# Minibinder interface review: Rpo4

The target was DNA-directed RNA polymerase subunit Rpo4 from a Candidatus Woesearchaeota archaeon.

Target sequence: MKQKLTETPICIAEVREQLTAIKDKEGELNYRAGRAFEYLEQFSKLSLKDAKALMKAITELNVPRLKEQHIVKLADVLPTTAKDVKTVLQGYAVTVTNENLDKIAAAISEYAKK

Starting binder, the first reference: GKPLYAFQIDDFIFAFLYDDDEDESFLVAFDKDKNKLVGEEDYSIDVRIVRAVFGIHKERGFTEDSPGNPITQEEIEEYIRRNQ

Structure prediction before any mutation:
Amino acid sequence: MKQKLTETPICIAEVREQLTAIKDKEGELNYRAGRAFEYLEQFSKLSLKDAKALMKAITELNVPRLKEQHIVKLADVLPTTAKDVKTVLQGYAVTVTNENLDKIAAAISEYAKK
Amino acid sequence: GKPLYAFQIDDFIFAFLYDDDEDESFLVAFDKDKNKLVGEEDYSIDVRIVRAVFGIHKERGFTEDSPGNPITQEEIEEYIRRNQ
């Protein structure tokens, strides 16, 4: 059976859940996984359920040229202002209107209030 | 902060971390279905895909363009072929 070897973006909330489960099962992580876990403890704010709901909400805005990789990054960083959304997207060379930047920031703000 | 991005290929999840303190990047891999860390050597799991991803990122290096330049199926298949 031929495998599909396509790279699919994964949000950091999912990585955090996986590493947490491994750490709970095995009691510790190796050096590299431990460094990733430290990052995730500091920067991963949403549960996986909430991260998925947010990514769905952003997808449903139907923002032109916004791809899965951008949506995953937005859900990882959680920029709550249009200025911060623009800053995140500048790393991907994608252009988004000010109206859509505002819509994205508003959607994220619903989840970042926690 | 430290940039981290993650992706899935087949049943494996890969997380890339850039360590500002050491000015280094490194990759962590897991088998999603078995919920375990995997490396380039494992006697119970076929890790040829993991080896290829590790090898290709070692050859490219982590850069700011890495998220926008995903590893392709052709690159993985060629890596496996040339490394038997």

All structures and binding effects here came from computation, not from experiment.

## The strand pairing and the sheet face

Mutant 1 combined I9→L, D10→N, F26→A and Q73→L. Binder I9 and Q73 had rested on target L5, D10 had hydrogen-bonded to target Q3, and F26 had covered target R32 and R35. With these swaps, binding was predicted to be much poorer. Binder N10 paired with the backbone of target T6, but L9 lost target L5, A26 lost target R35, and I71 lost its hydrogen bond to target E7. These losses probably outweighed the new pairing.

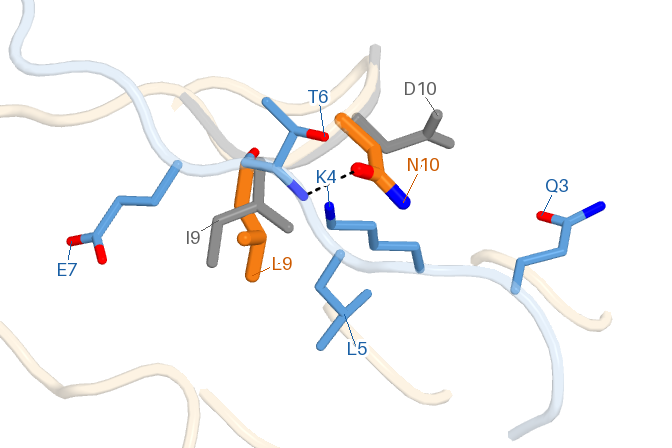
D10→N and I9→L beside target Q3, L5, T6 and E7, with old side chains gray, new ones orange and target residues blue. The close-ups each come from a single predicted structure, whose polar contacts are dashed; the text goes by what most predictions agree on, which may be fewer bonds.

Mutant 2 carried A6→V, I13→L, P67→Q and E77→K. Binder A6 had paired backbones with target I10, while I13 had touched target Q18, P67 target Y92, and E77 very little. On a quick pass, the swaps seemed to hurt predicted binding. Binder V6 reached target I12 and V15 but lost the backbone bond, suggesting that its branched side chain held the strands apart.

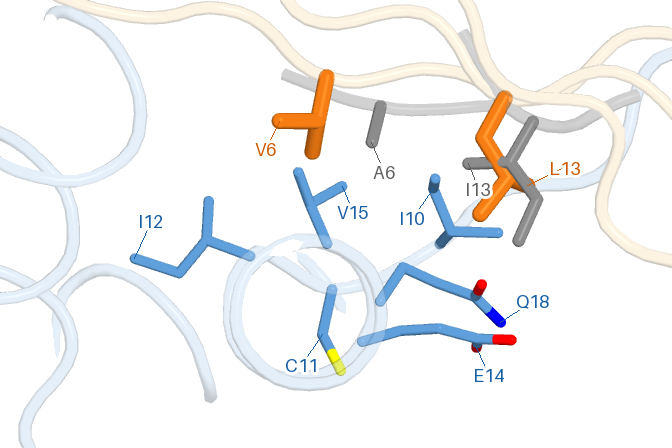
A6→V and I13→L beside target I10, I12, V15 and Q18.

Mutant 3 introduced K2→P, P3→D, F26→I and F30→L. Binder K2 and, faintly, P3 had touched target Y39; F26 had covered target R32 and R35, and F30 target V15, L19 and I22. Relative to the reference, the swaps strengthened the modelled association, and all four were carried forward. Binder D3 formed a salt bridge with target K73, I26 kept both arginines, and L30 settled on target Q18 and I22. Smaller aliphatic residues may have seated the sheet better against the target's helices, though no swap was isolated.

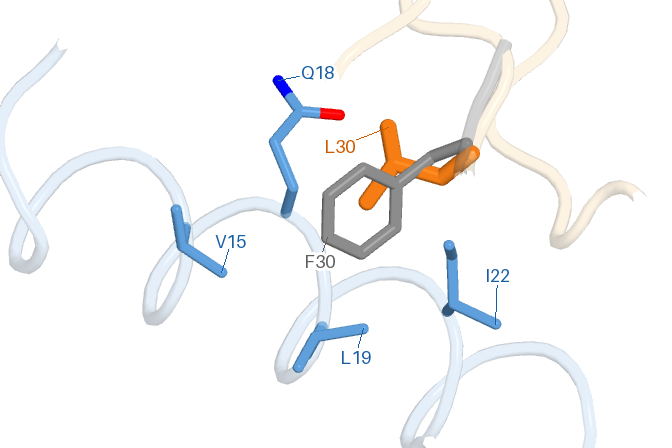
F30→L beside target V15, Q18, L19 and I22.

## The target Y39 patch and the neighbouring strands

Mutant 4 made L4→N, F7→H, L17→V and E24→M. Binder L4 had lain against target A36, Y39 and L40, F7 against target E7, and L17 against target R35 and Y39; E24 had salt-bridged that arginine. Binding was expected to be poorer with these changes. The bridge vanished, and binder N4 touched target I12 instead of its old patch. A polar amide was probably ill suited to this hydrophobic site.

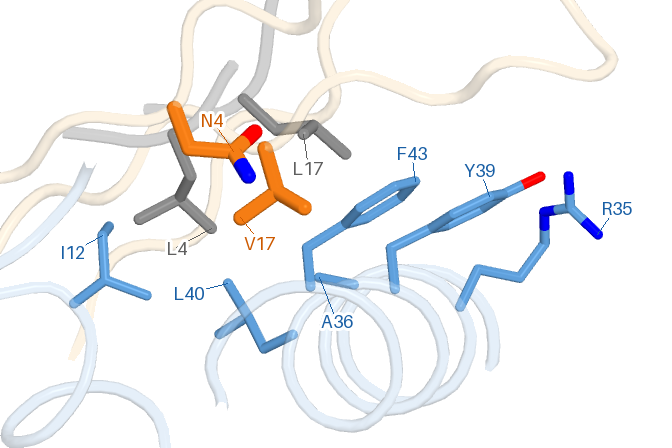
L4→N and L17→V beside target I12, R35, A36, Y39 and L40.

Mutant 5 tried P2→M, L4→V, Q8→N and T72→M. Binder P2 and L4 had shared target Y39, Q8 had paired with target T8, and T72 had grazed target L5. The set appeared to harm computed binding. Strand pairing survived, but binder V4 lost target A36 and L40, and salt bridges to target K73 and E14 disappeared. Valine may have lacked leucine's reach.

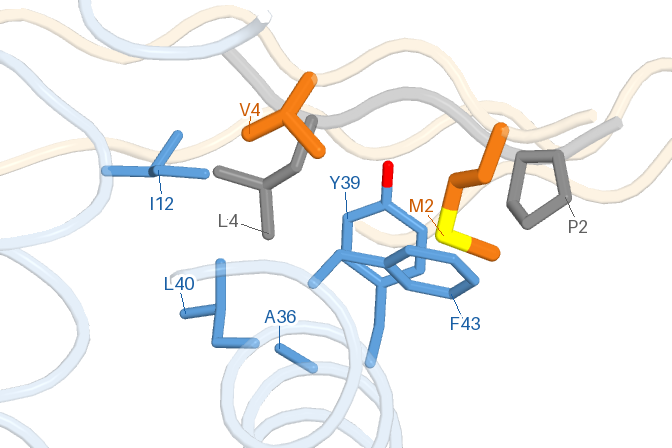
L4→V and P2→M beside target I12, A36, Y39 and L40.

Mutant 6 combined I9→Q, I13→R, L17→S and K36→L. Binder I9 had contacted target L5 and E7, I13 target I10 and Q18, and L17 target R35 and Y39; K36 had brushed target I22. Against the reference, the predicted association weakened greatly. No reliable docked arrangement emerged, plausibly because three hydrophobic contact residues turned polar together.

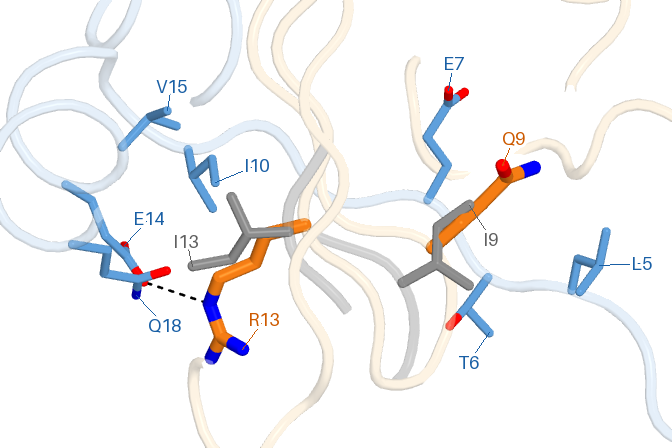
I9→Q and I13→R with target L5, E7, I10 and Q18.

Mutant 7 carried P2→L, F7→D, I26→Y and P67→L. The old residues had touched, respectively, the target's Y39, E7, R32 with R35, and Y92. With the swaps in place, predicted binding was far poorer. Binder D7 put a negative charge beside target E7, and repulsion may explain why binder I71 lost its bond there. Binder Y26 hydrogen-bonded to target R35, which lost its bridge to binder E24.

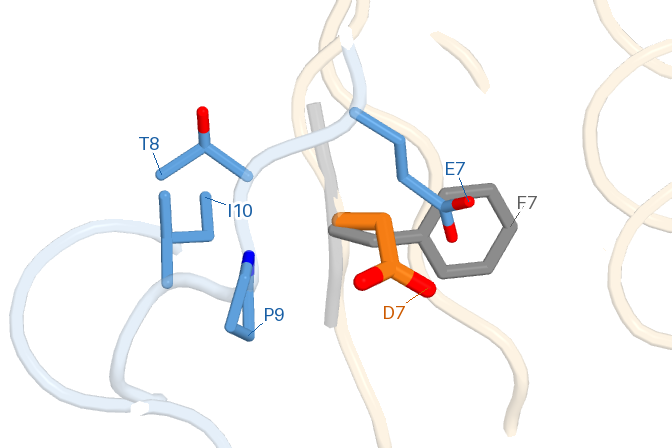
F7→D beside target E7, T8, P9 and I10.

Mutant 8 introduced L4→F, Y5→R, I26→W and I49→G. Binder L4 had occupied the target Y39 patch, Y5 had grazed target E7, I26 had covered target R32 and R35, and I49 had met target L5. The swaps seemed to hurt modelled binding. Binder F4 gained target I12 and V15 but lost target A36, W26 added no partners, and G49 let go of the target. Extra aromatic bulk apparently did not compensate.

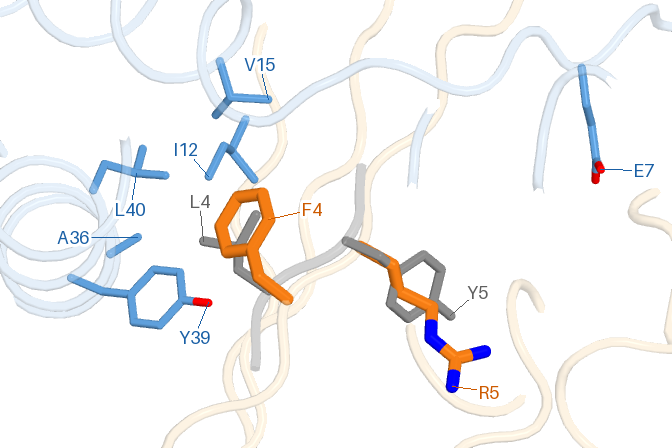
L4→F and Y5→R beside target E7, I12, A36 and Y39.

## The polar rim and the packing within it

Mutant 9 made D3→Y, Y5→R, N35→G and H57→Y. Binder D3 had salt-bridged target K73, Y5 had grazed target E7, N35 had bonded through its backbone to target K25, and H57 had lacked a steady partner. The predicted association was essentially unaltered, and the reference stayed. Binder G35 kept the bond, which needed no side chain. A new bridge from binder R5 to target E7 may have offset the one lost at target K73.

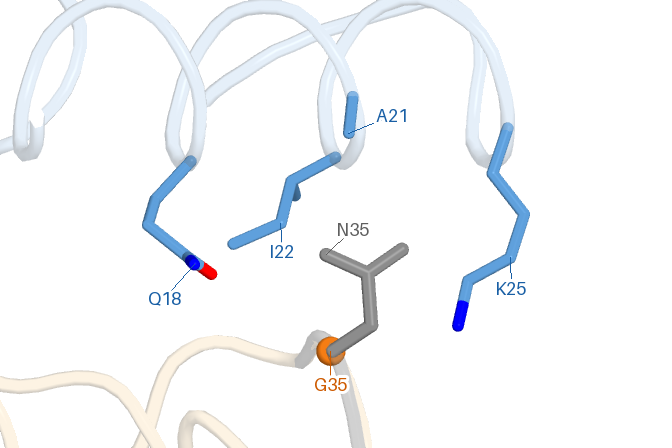
N35→G beside target A21, I22 and K25.

Mutant 10 tried A6→V, F7→Y, I13→Q and V28→Y. Binder A6 and I13 had shared target I10, F7 had touched target E7, and V28 had sat on target R32 and A33. Binding was expected to be much poorer, and the binder could not be placed reliably. Crowding at binder positions 6 and 28 was a possible cause, with no contacts to confirm it.

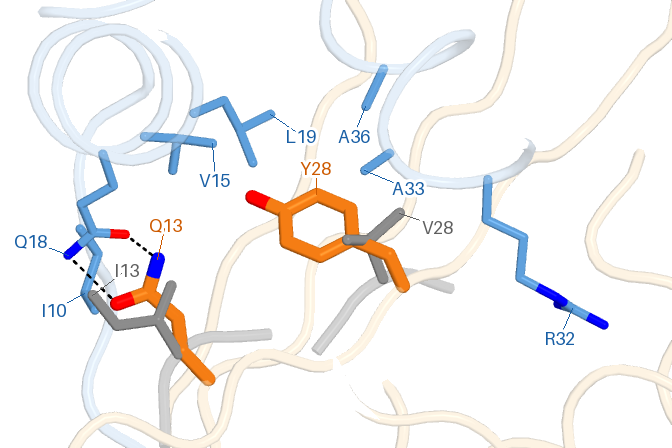
V28→Y and I13→Q with target I10, Q18, R32 and A33.

Mutant 11 combined P2→Y, L4→I, K34→R and I49→V. Binder P2 and L4 had lain on the target Y39 patch, K34 had skimmed target K25, and I49 had met target L5. At a glance, the set hurt predicted binding. Most contacts persisted, but binder I4 traded target A36 for I12, and binder L17 traded target R35 for A36. Side-chain shape, beyond hydrophobicity, seemed to matter at position 4.

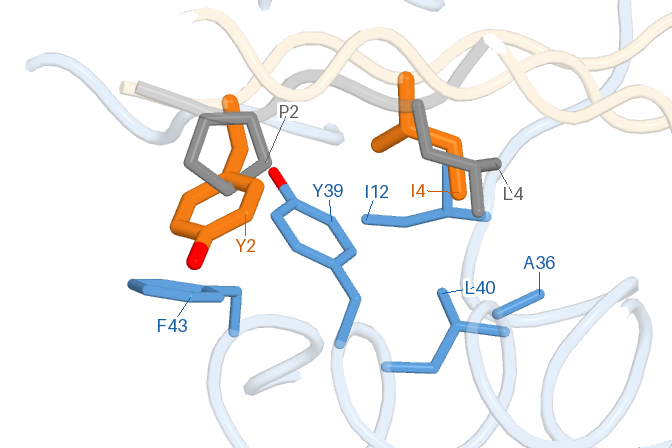
L4→I and P2→Y beside target I12, A36, Y39 and L40.

Mutant 12 carried I9→Y, K36→L, L37→V and G68→I. Binder I9 had contacted target L5 and E7, and L37 target I22 and A33; K36 and G68 had made only glancing contact. Relative to the reference, the computed association weakened. Despite new hydrogen bonds, binder V37 fell out of contact, L30 lost target I22, and I49 and I76 lost target L5. The tyrosine may have displaced its neighbours, while the valine was probably too short.

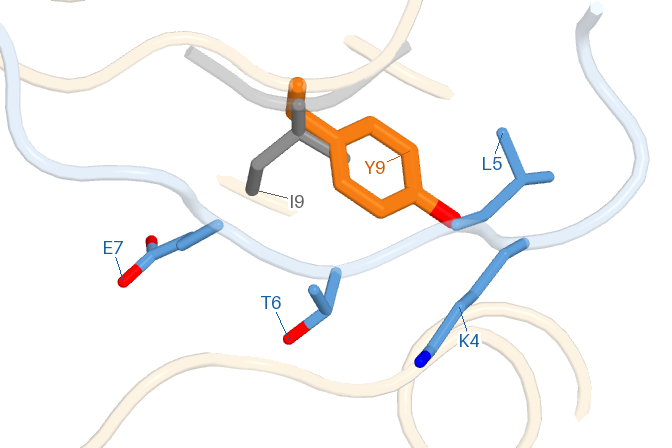
I9→Y beside target L5, T6 and E7.

Mutant 13 introduced I9→M, D10→N, A15→E and I26→E. Binder I9 had touched target L5 and E7, D10 target Q3, A15 (lightly) target V15, and I26 target R32 and R35. With these swaps, predicted binding was far poorer, and no dependable complex emerged. Burying two carboxylates on a largely hydrophobic sheet face was probably costly, even near arginines.

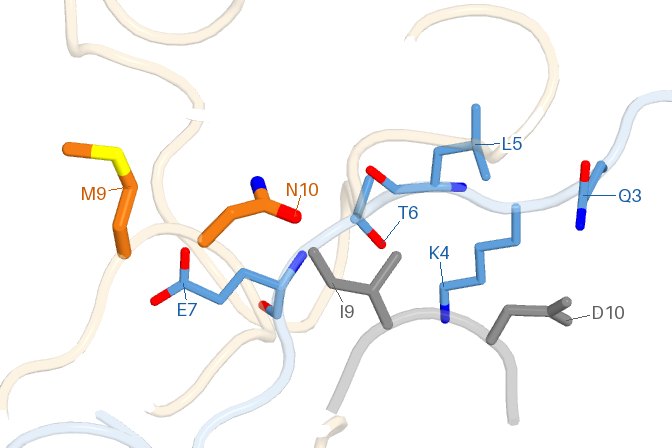
I9→M and D10→N, laid onto the reference's pose, beside target Q3, L5 and E7.

## Target R32 and the flanks of the sheet

Mutant 14 made D11→N, S25→A, G39→D and S66→A, all at binder positions without steady target contact. The swaps seemed to help predicted binding, and this became the reference. Binder D39 only brushed target R32, but neighbouring binder E40 gained a salt bridge to it. A more acidic loop may have suited the arginine, though contacts could not reveal what the other swaps contributed.

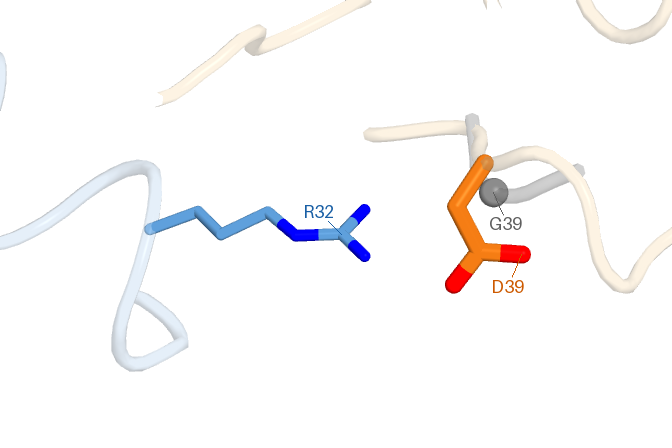
G39→D beside target R32.

Mutant 15 tried L4→I, L17→I, N35→G and E74→K. Binder L4 had covered target A36, Y39 and L40, L17 had touched target R35 and Y39, N35 had bonded to target K25, and E74 had lacked a partner. The modelled association was weaker than the reference's. Binder I4 left target A36 and L40 for I12 and F43, while binder I17 lost target R35. This echoed mutant 11, suggesting that branching near the backbone fitted poorly here.

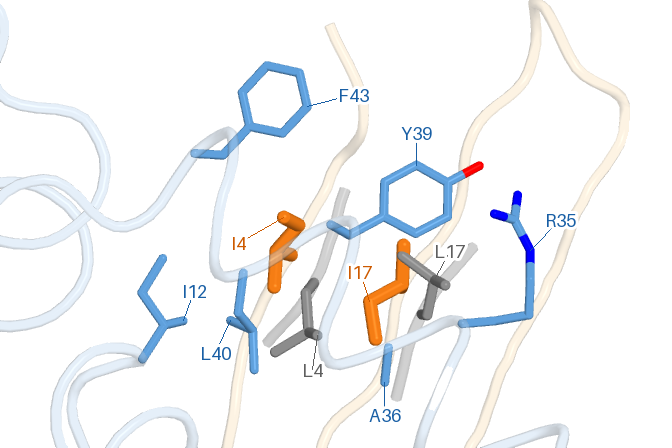
L4→I and L17→I beside target I12, R35, A36, Y39 and F43.

Mutant 16 combined P2→V, D3→Y, I76→L and R81→K. Binder P2 had touched target Y39, D3 target K73, and I76 target L5; R81 had made no steady contact. Binding was predicted to be poorer. The bridge to target K73 disappeared, this time without a replacement, and unchanged binder L4 left its patch for target I12 and F43. The preceding residues therefore probably helped position that leucine.

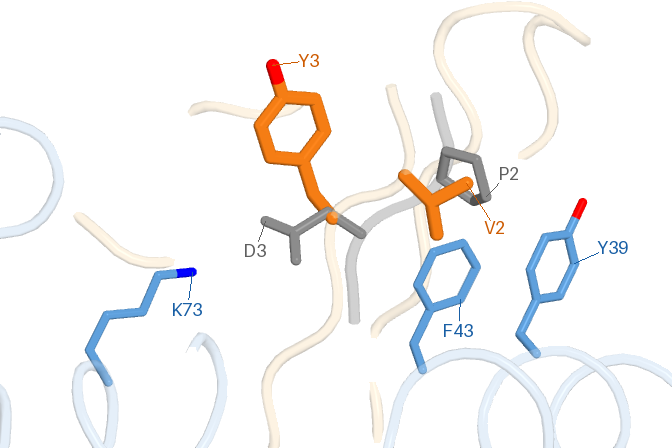
P2→V and D3→Y beside target Y39, F43 and K73.

Mutant 17 carried P2→K, I26→F, D39→P and P67→L. Binder P2 had met target Y39 and I26 target R32 and R35, while D39 and P67 had skimmed target R32 and Q69 respectively. The swaps appeared to hurt computed binding. Binder F26 added target Y31, but P39 made no steady contact, I13 lost target I10, and I49 lost target L5. The restored ring may have shifted the sheet.

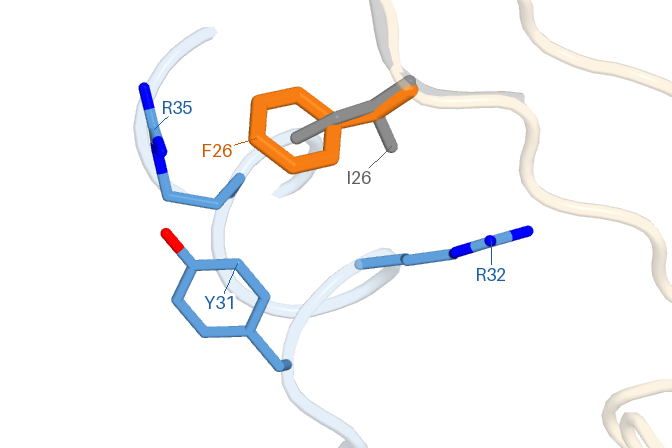
I26→F beside target Y31, R32 and R35.

Mutant 18 introduced Q8→S, N35→Y, L37→N and P70→R. Binder Q8 had paired with target T8, N35 had bonded to target K25, L37 had covered target I22 and A33, and P70 had touched target E7. Relative to the reference, the predicted association weakened sharply. Binder S8 kept the pairing and R70 salt-bridged target E7, but Y35 and I71 lost their backbone bonds. Binder N37 exchanged hydrophobic packing for a hydrogen bond to target N30, probably a poor trade.

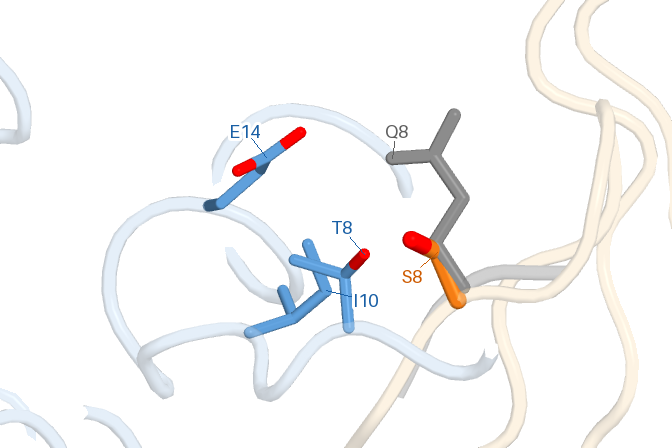
Q8→S beside target T8, I10 and E14.

## The whole interface

Mutant 14 was the best design, with far better predicted binding than the start and a confidently modelled interface. It carried K2→P, P3→D, D11→N, S25→A, F26→I, F30→L, G39→D and S66→A.

Final binder: GPDLYAFQIDNFIFAFLYDDDEDEAILVALDKDKNKLVDEEDYSIDVRIVRAVFGIHKERGFTEDAPGNPITQEEIEEYIRRNQ

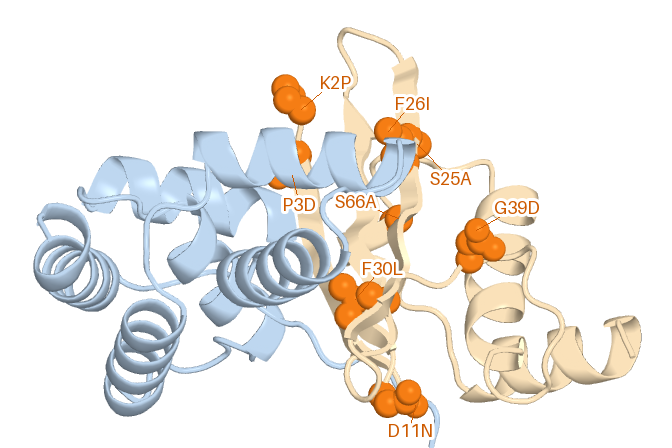
The final complex, with the target pale blue, the binder pale orange and side chains that differ from the start as orange spheres.

Because swaps came in groups, preferences at single positions remained inferences. The predictions favored a binder strand paired through positions 6 and 8 with target I10 and T8, with a small alanine at 6. Around it they favored aliphatic side chains: binder L4 on target A36, Y39 and L40; binder I9, I49 and I76 around target L5; binder I13, L30 and L37 along target I10, Q18 and I22; and binder L17, I26 and V28 against the helix bearing target R32 and R35.

At the rim, the favored design matched charges, with binder D3, E24, E40 and K32 facing target K73, R35, R32 and E14 respectively. The predictions disfavored mutants with polar replacements in the hydrophobic face, an acid beside target E7, aromatics at binder 26 or 28, or any tested substitute for binder L4 or I9.